# A minibinder for bacterial phosphonoacetaldehyde hydrolase

The target is a bacterial phosphonoacetaldehyde hydrolase.

Target sequence: MTFELAVFDMAGTTVHDPDLVVQALGDALAQAGCNAAVPELRALMGYTKPAAIRSMLAAHDLPADDAQVALVHDDFVQRMLTCYRTHEAVRPMAGAEDTFAWLHERGIKVALNTAFSQDIAECLIERFDWRERGLIDAAISADRVPQGRPAPDMIRALMAECGVTDAARVFKVGDTEVDIREGRAAACGLVVAVTTGAYTRAELLTYRPDAVLDGLQELHALLDRSAPSRVA

Starting binder sequence: MKLSLDEIKSMLFRAFMEFQIELAEGEDDEEALRRFKEEMEELIREYATEENLEEALEAMARYVESMERLIERRRRR

All structures and outcomes here come from building and comparing computed models of the complex, not from measurement.

## Helix 1 and binder Tyr47

The first mutant carries the binder edits p.Arg14Ala, p.Glu18Asn and p.Tyr47Ser, and ranks lower than the starting design. In helix 1, Ala14 gives up the arginine's salt bridge to target Glu203 and most of its packing against Ala43 and Tyr199. Asn18 has a hydrogen bond to target Arg181 in place of a salt bridge and loses target Tyr47, while Ser47 in helix 2 leaves target Thr206. The binder shifts, and any of these losses could contribute.

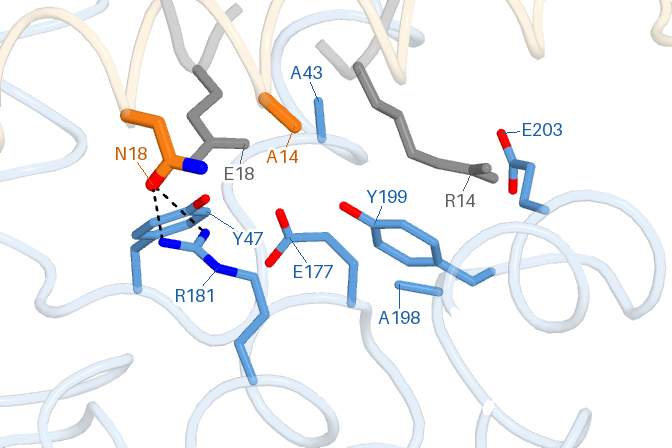
Edits p.Arg14Ala and p.Glu18Asn near target Tyr47, Arg181 and Glu203, with old side chains gray, new ones orange and target residues blue. Here and below, any dashes link polar atoms that lie close in one sampled model; the text goes by what most predictions agree on, which may be fewer bonds.

Combining p.Met17Glu, p.Ile21Glu and p.Tyr47Arg is predicted to destabilize the complex greatly, so the starting design remains the current lead. The mutant cannot be placed reliably on the target. In the lead, binder Met17 and Ile21 cover a largely nonpolar surface including target Leu44, Tyr47 and Met56. Burying carboxylates there would probably cost their hydration with little return.

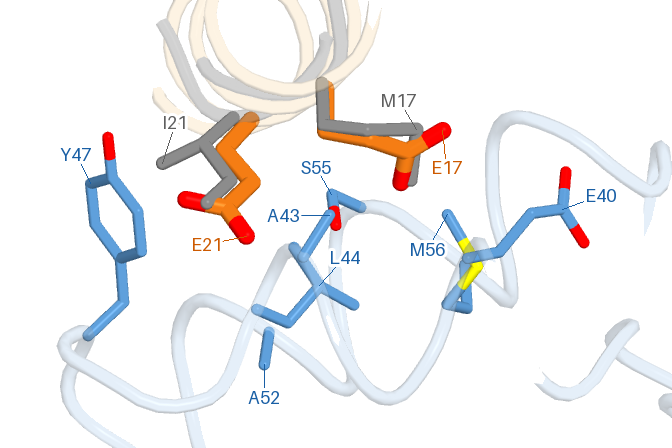
Edits p.Met17Glu and p.Ile21Glu, laid onto the earlier pose, near target Leu44, Tyr47 and Met56.

With p.Ser10Ala, p.Ile21Val and p.Arg73Leu, predicted affinity is lower. The shorter Val21 still meets target Ser55 but no longer covers Leu44 and Tyr47, and Leu73 in helix 3 forfeits a salt bridge to target Asp61. Binder position 10 only grazes target Glu203 either way, making the other edits likelier causes.

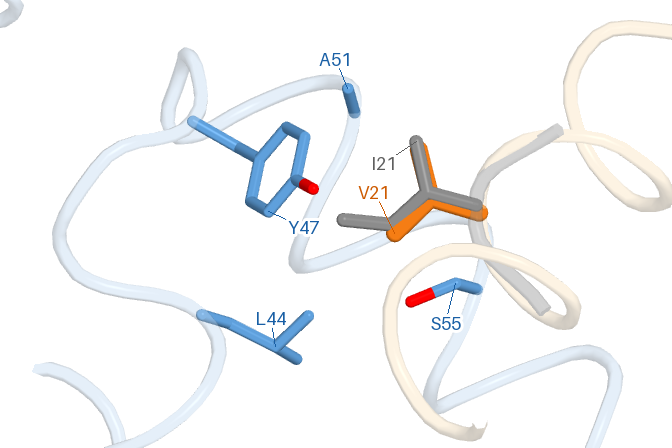
Edit p.Ile21Val beside target Leu44, Tyr47, Ala51 and Ser55.

The mutant with p.Glu7Arg, p.Ile21Met and p.Tyr47Phe ranks far lower. Its placement is too uncertain to reveal new contacts. In the lead, binder Glu7 hydrogen-bonds to target Thr200, and arginine cannot replace a carboxylate as an acceptor, which offers one possible explanation.

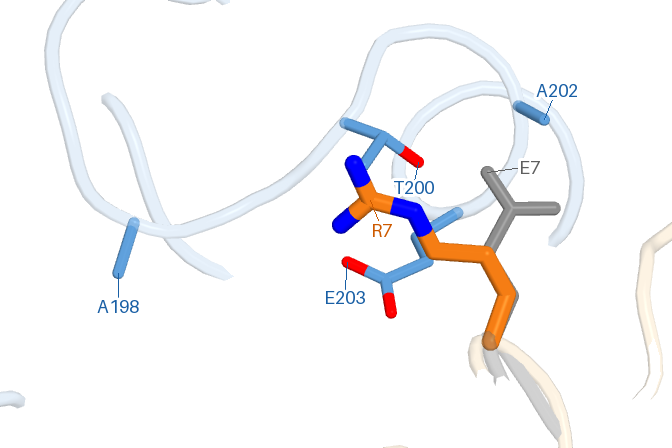
Edit p.Glu7Arg, laid onto the earlier pose, near target Thr200 and Glu203.

Together, p.Met11His, p.Arg14His and p.Leu43Gln are predicted to destabilize the complex. The binder shifts, and His11 hydrogen-bonds to target Thr206 and Tyr207, where methionine packs in the lead. His14 bonds to target Tyr199, Tyr207 and the Ala43 backbone but lacks the salt bridge to Glu203. The added hydrogen bonds apparently fail to offset the losses, which include binder Phe13's packing against target Pro39 and Glu40. Gln43, in helix 2, makes no lasting contact.

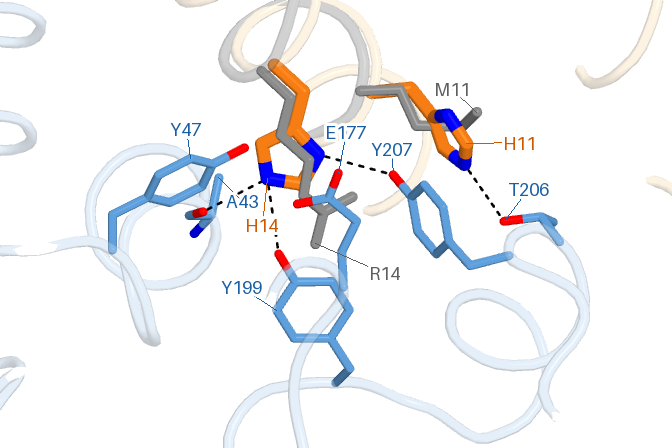
Edits p.Arg14His and p.Met11His near target Tyr199, Thr206 and Tyr207, with the old binder laid onto the new pose.

## Around target Ser55 and Glu177

The mutant with p.Gln20His, p.Ser66Ala and p.Arg74Val ranks higher and becomes the current lead. Where Gln20 only skims the target from helix 1, His20 lies against target Arg54, Ser55 and Ala58 and hydrogen-bonds to Ser55. A flat ring with polar nitrogens suits a surface offering both packing and a hydroxyl. In helix 3, Ala66 brushes target Ala59 and Val74 stays off the target. Histidine is the likeliest contributor, but the binder also shifts and no edit is tested alone.

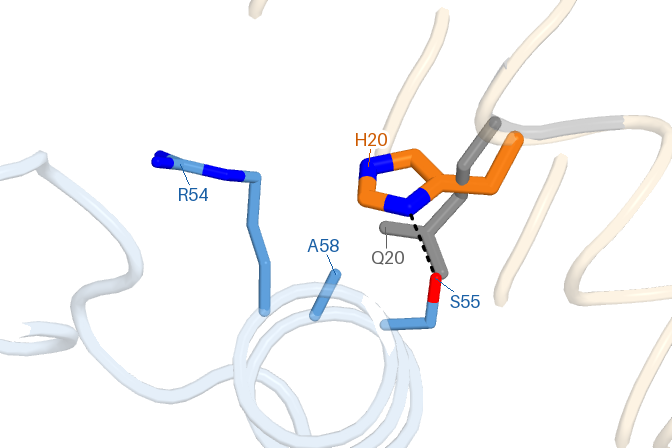
Edit p.Gln20His near target Arg54, Ser55 and Ala58, with the old binder laid onto the new pose.

Adding p.Met11Glu, p.Glu18Arg and p.Leu70Val is predicted to stabilize the complex, and all three are carried forward. Binder position 18 faces opposite charges, target Glu177 and Arg181. Arginine switches the salt bridge from Arg181 to Glu177 and packs alongside Arg181 despite their like charge. Glu11 turns a marginal contact into packing and a hydrogen bond with target Tyr207, though it sits near the acidic Glu203. These gains may outweigh Val70's weaker contact with target Ala58.

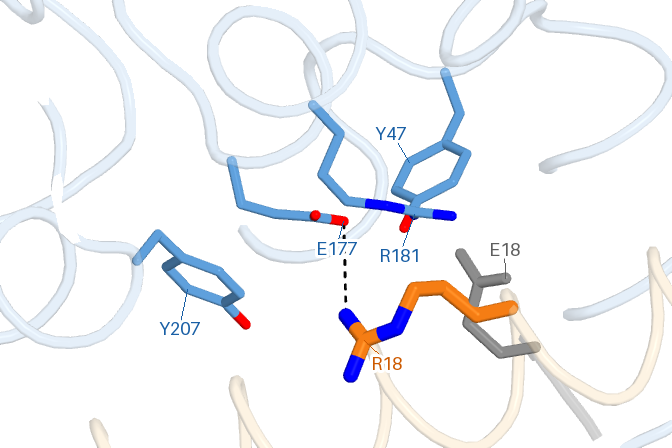
Edit p.Glu18Arg among target Tyr47, Glu177, Arg181 and Tyr207.

## The middle of helix 1

Predicted affinity is far lower with p.Phe13Leu, p.Tyr47Val and p.Val70Leu. In the current lead, binder Phe13 spreads across target Glu40, Ala43, Leu44, Met56 and Ala59, whereas leucine reaches only Pro39 and Glu40. Val47 retains little contact with target Thr206, and the restored Leu70 finds no steady partner. Vacating the phenyl ring's site is plausibly the main cost.

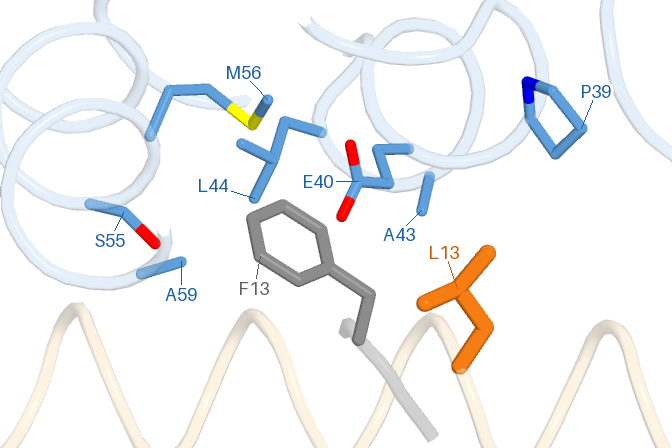
Edit p.Phe13Leu near target Pro39, Glu40, Leu44 and Met56.

The combination of p.Glu7Asp, p.Glu11Ile and p.Phe13Val ranks lower. With the binder repositioned, the shorter Asp7 loses the hydrogen bond to target Thr200 yet stays near the like charge of Glu203. Ile11 rests against target Glu203 and cannot bond to Tyr207, while Val13 meets only target Pro39. Every edit removes an interaction, so the cost may be shared.

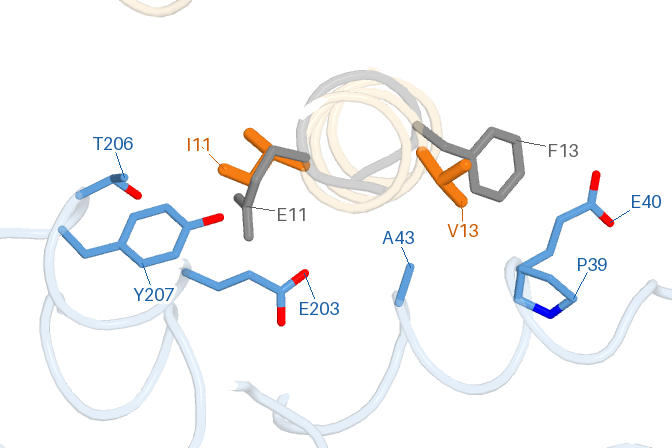
Edits p.Phe13Val and p.Glu11Ile near target Pro39, Glu203 and Tyr207, with the old binder laid onto the new pose.

Pairing p.Ser10Trp with p.Phe16His is predicted to destabilize the complex severely. No dependable arrangement emerges for the mutant. In the lead, binder Ser10 hydrogen-bonds to the backbone of target Pro39, a close approach that may leave no room for an indole. Histidine may also be too polar to replace binder Phe16 against target Ala59.

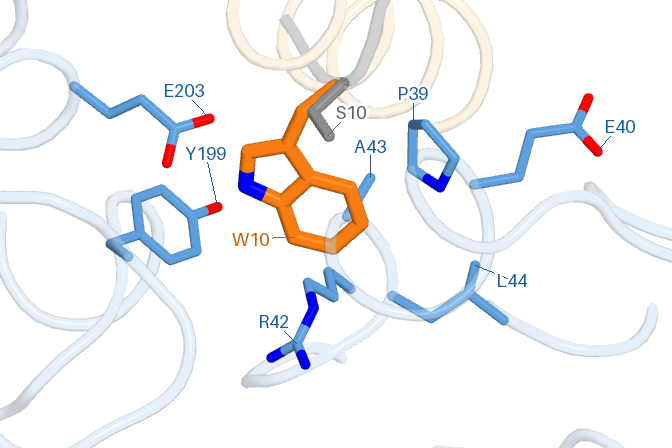
Edit p.Ser10Trp, laid onto the earlier pose, near target Pro39, Arg42 and Ala43.

The mutant with p.Lys9Phe, p.Phe13Tyr and p.Arg18Trp ranks far lower. Phe9 loses the lysine's contact with target Pro39. Tyr13 gains a hydrogen bond to target Glu40 but leaves Leu44, Met56 and Ala59, suggesting that this nonpolar site accommodates a hydroxyl poorly. Trp18 lies against target Tyr47 and Pro150, without the salt bridge to Glu177.

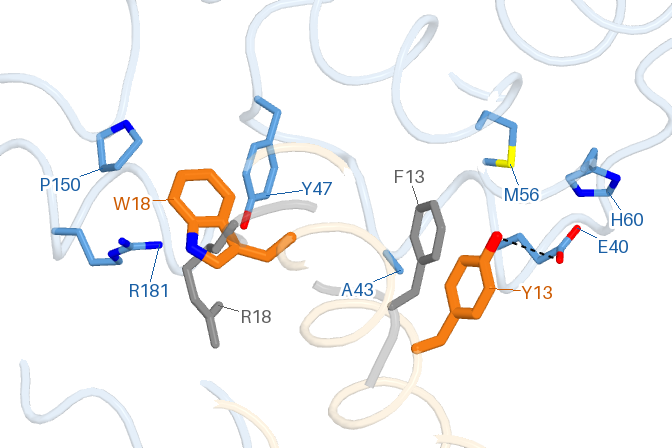
Edits p.Phe13Tyr and p.Arg18Trp near target Glu40, Ala43, Tyr47 and Pro150.

With p.Phe16Ala and p.Met17Leu, predicted affinity is much lower. Ala16 no longer reaches target Ala59. The branched Leu17 keeps target Leu44 and picks up Met56, but loses Tyr47, Ala52 and Ser55, all reached by the flexible methionine. Both replacements are nonpolar, so size and shape seem to matter here as well as hydrophobicity.

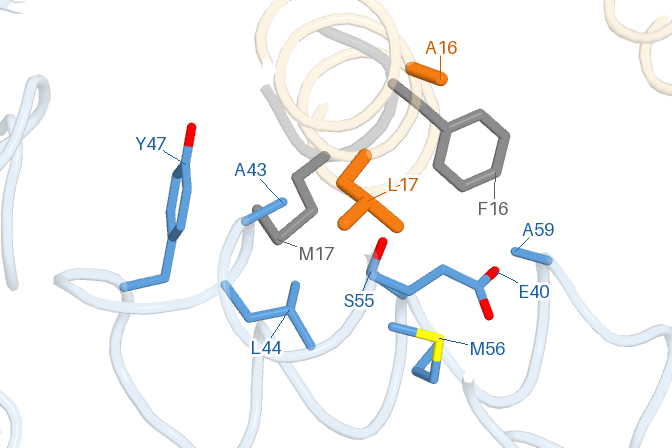
Edits p.Met17Leu and p.Phe16Ala near target Leu44, Tyr47, Met56 and Ala59.

## The binder's amino terminus, charged contacts and flanking helices

The mutant with p.Glu7Pro and p.Tyr63Phe ranks far lower. Its position on the target is uncertain, but the edits remove the groups that hydrogen-bond binder Glu7 to target Thr200 and binder Tyr63, in helix 3, to target Glu40. Proline may also disturb the start of helix 1.

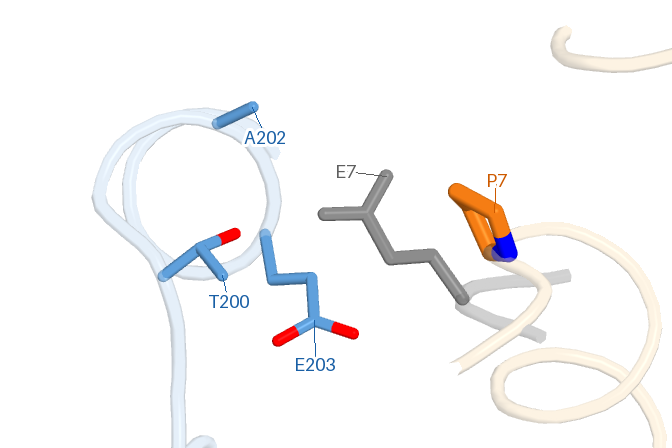
Edit p.Glu7Pro near target Thr200, Ala202 and Glu203.

Introducing p.Arg14Ala, p.Arg18Phe and p.Tyr47Asn is predicted to destabilize the complex. The salt bridges to target Glu203 and Glu177 disappear, as does the hydrogen bond to Tyr199, and Asn47 scarcely reaches target Thr206. Phe18 settles against target Pro150 and Arg181, which appears insufficient compensation in this charged region.

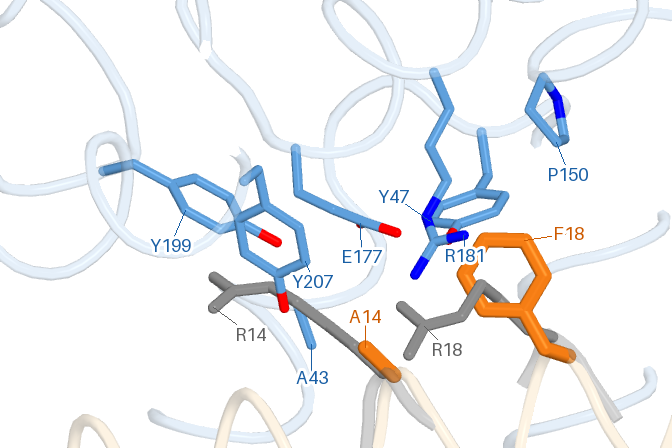
Edits p.Arg14Ala and p.Arg18Phe near target Pro150, Glu177, Arg181 and Tyr199.

With p.Ser4Glu and p.Leu43Ile, predicted affinity is higher, and this mutant becomes the current lead. Neither position 4, in the binder's opening loop, nor position 43 holds a steady target contact before or after. Elsewhere, binder Phe16 gains packing against target Ala58, and binder Arg69 hydrogen-bonds to the backbone of target Ala59. The contacts do not explain how these edits help.

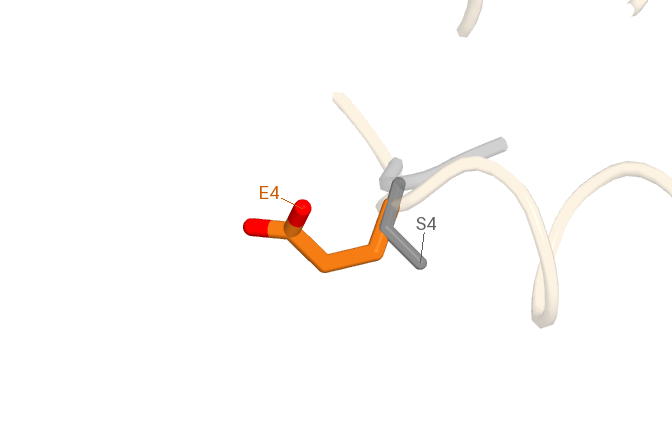
Edit p.Ser4Glu, with no target residue close enough to be drawn.

The mutant with p.Met1Trp, p.Glu7Tyr and p.His20Gln ranks far lower. Trp1 loses methionine's hold on target Ala202 and Leu205, and Tyr7 hydrogen-bonds to target Thr206 instead of Thr200. Binder Arg14 also loses its salt bridge to target Glu203. Gln20 merely grazes the surface that histidine covers, which supports a role for His20 without isolating it.

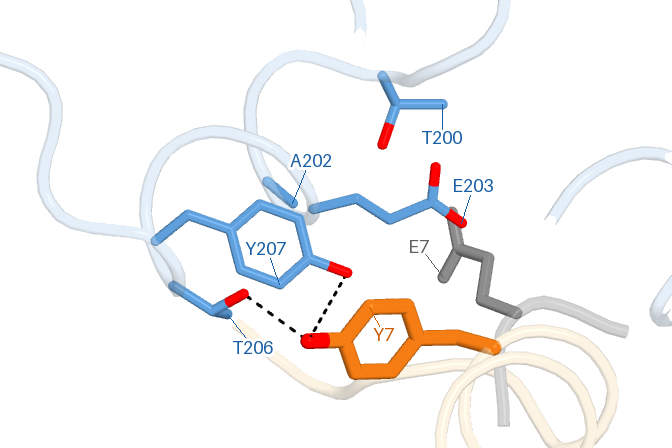
Edit p.Glu7Tyr near target Thr200, Glu203 and Thr206.

Combining p.Leu3Asp, p.Phe16Thr and p.Ala66Pro is predicted to destabilize the complex greatly. The mutant has no trustworthy placement. In the lead, binder Leu3 rests on target Ala202, while binder Phe16 and Ala66 converge on target Ala59. Polar replacements probably suit these methyl groups poorly, and proline could distort helix 3.

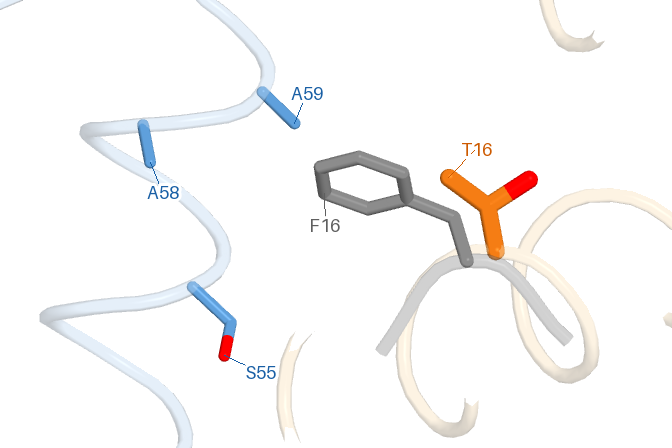
Edit p.Phe16Thr near target Ser55, Ala58 and Ala59.

## The interface as a whole

The best design carries p.Ser4Glu, p.Met11Glu, p.Glu18Arg, p.Gln20His, p.Leu43Ile, p.Ser66Ala, p.Leu70Val and p.Arg74Val. It ranks far higher than the start, and its interface is predicted with confidence.

Final binder sequence: MKLELDEIKSELFRAFMRFHIELAEGEDDEEALRRFKEEMEEIIREYATEENLEEALEAMARYVEAMERVIERVRRR

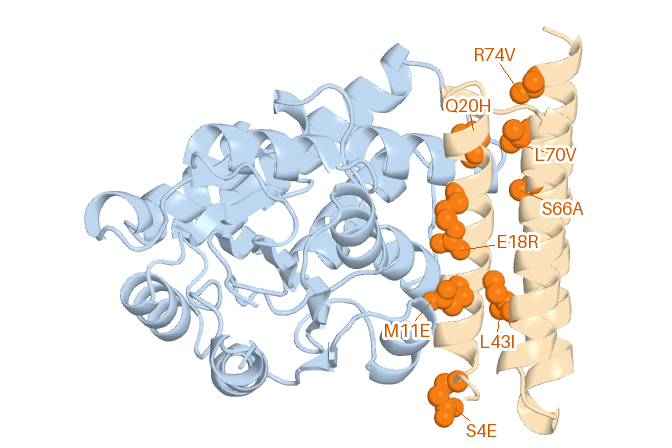
The whole final complex, with the target pale blue, the binder pale orange and side chains that differ from the start as orange spheres.

Because the edits come in groups, each positional preference is an inference. The predictions favor a nonpolar center on binder helix 1: phenylalanine at 13 against target Leu44 and Met56, phenylalanine at 16 against target Ala58 and Ala59, and methionine at 17 and isoleucine at 21 against target Tyr47.

Around this center, they favor polar side chains of suitable reach. Binder Arg14 and Arg18 pair with target Glu203 and Glu177. Binder Glu7, Ser10, Glu11 and His20 hydrogen-bond to target Thr200, the Pro39 backbone, Tyr207 and Ser55, respectively. At the edges, the preferred design keeps binder Met1 and Leu3 on target Ala202, binder Tyr47 on target Thr206, binder Tyr63 bonded to target Glu40, and binder Arg69 and Arg73 paired with target Asp61.

The predictions argue against shrinking the central side chains or making them polar, replacing Met17 with leucine, exchanging Glu7, neutralizing Arg14 or Arg18, adding bulk at binder position 10, and putting proline in the contacting helices.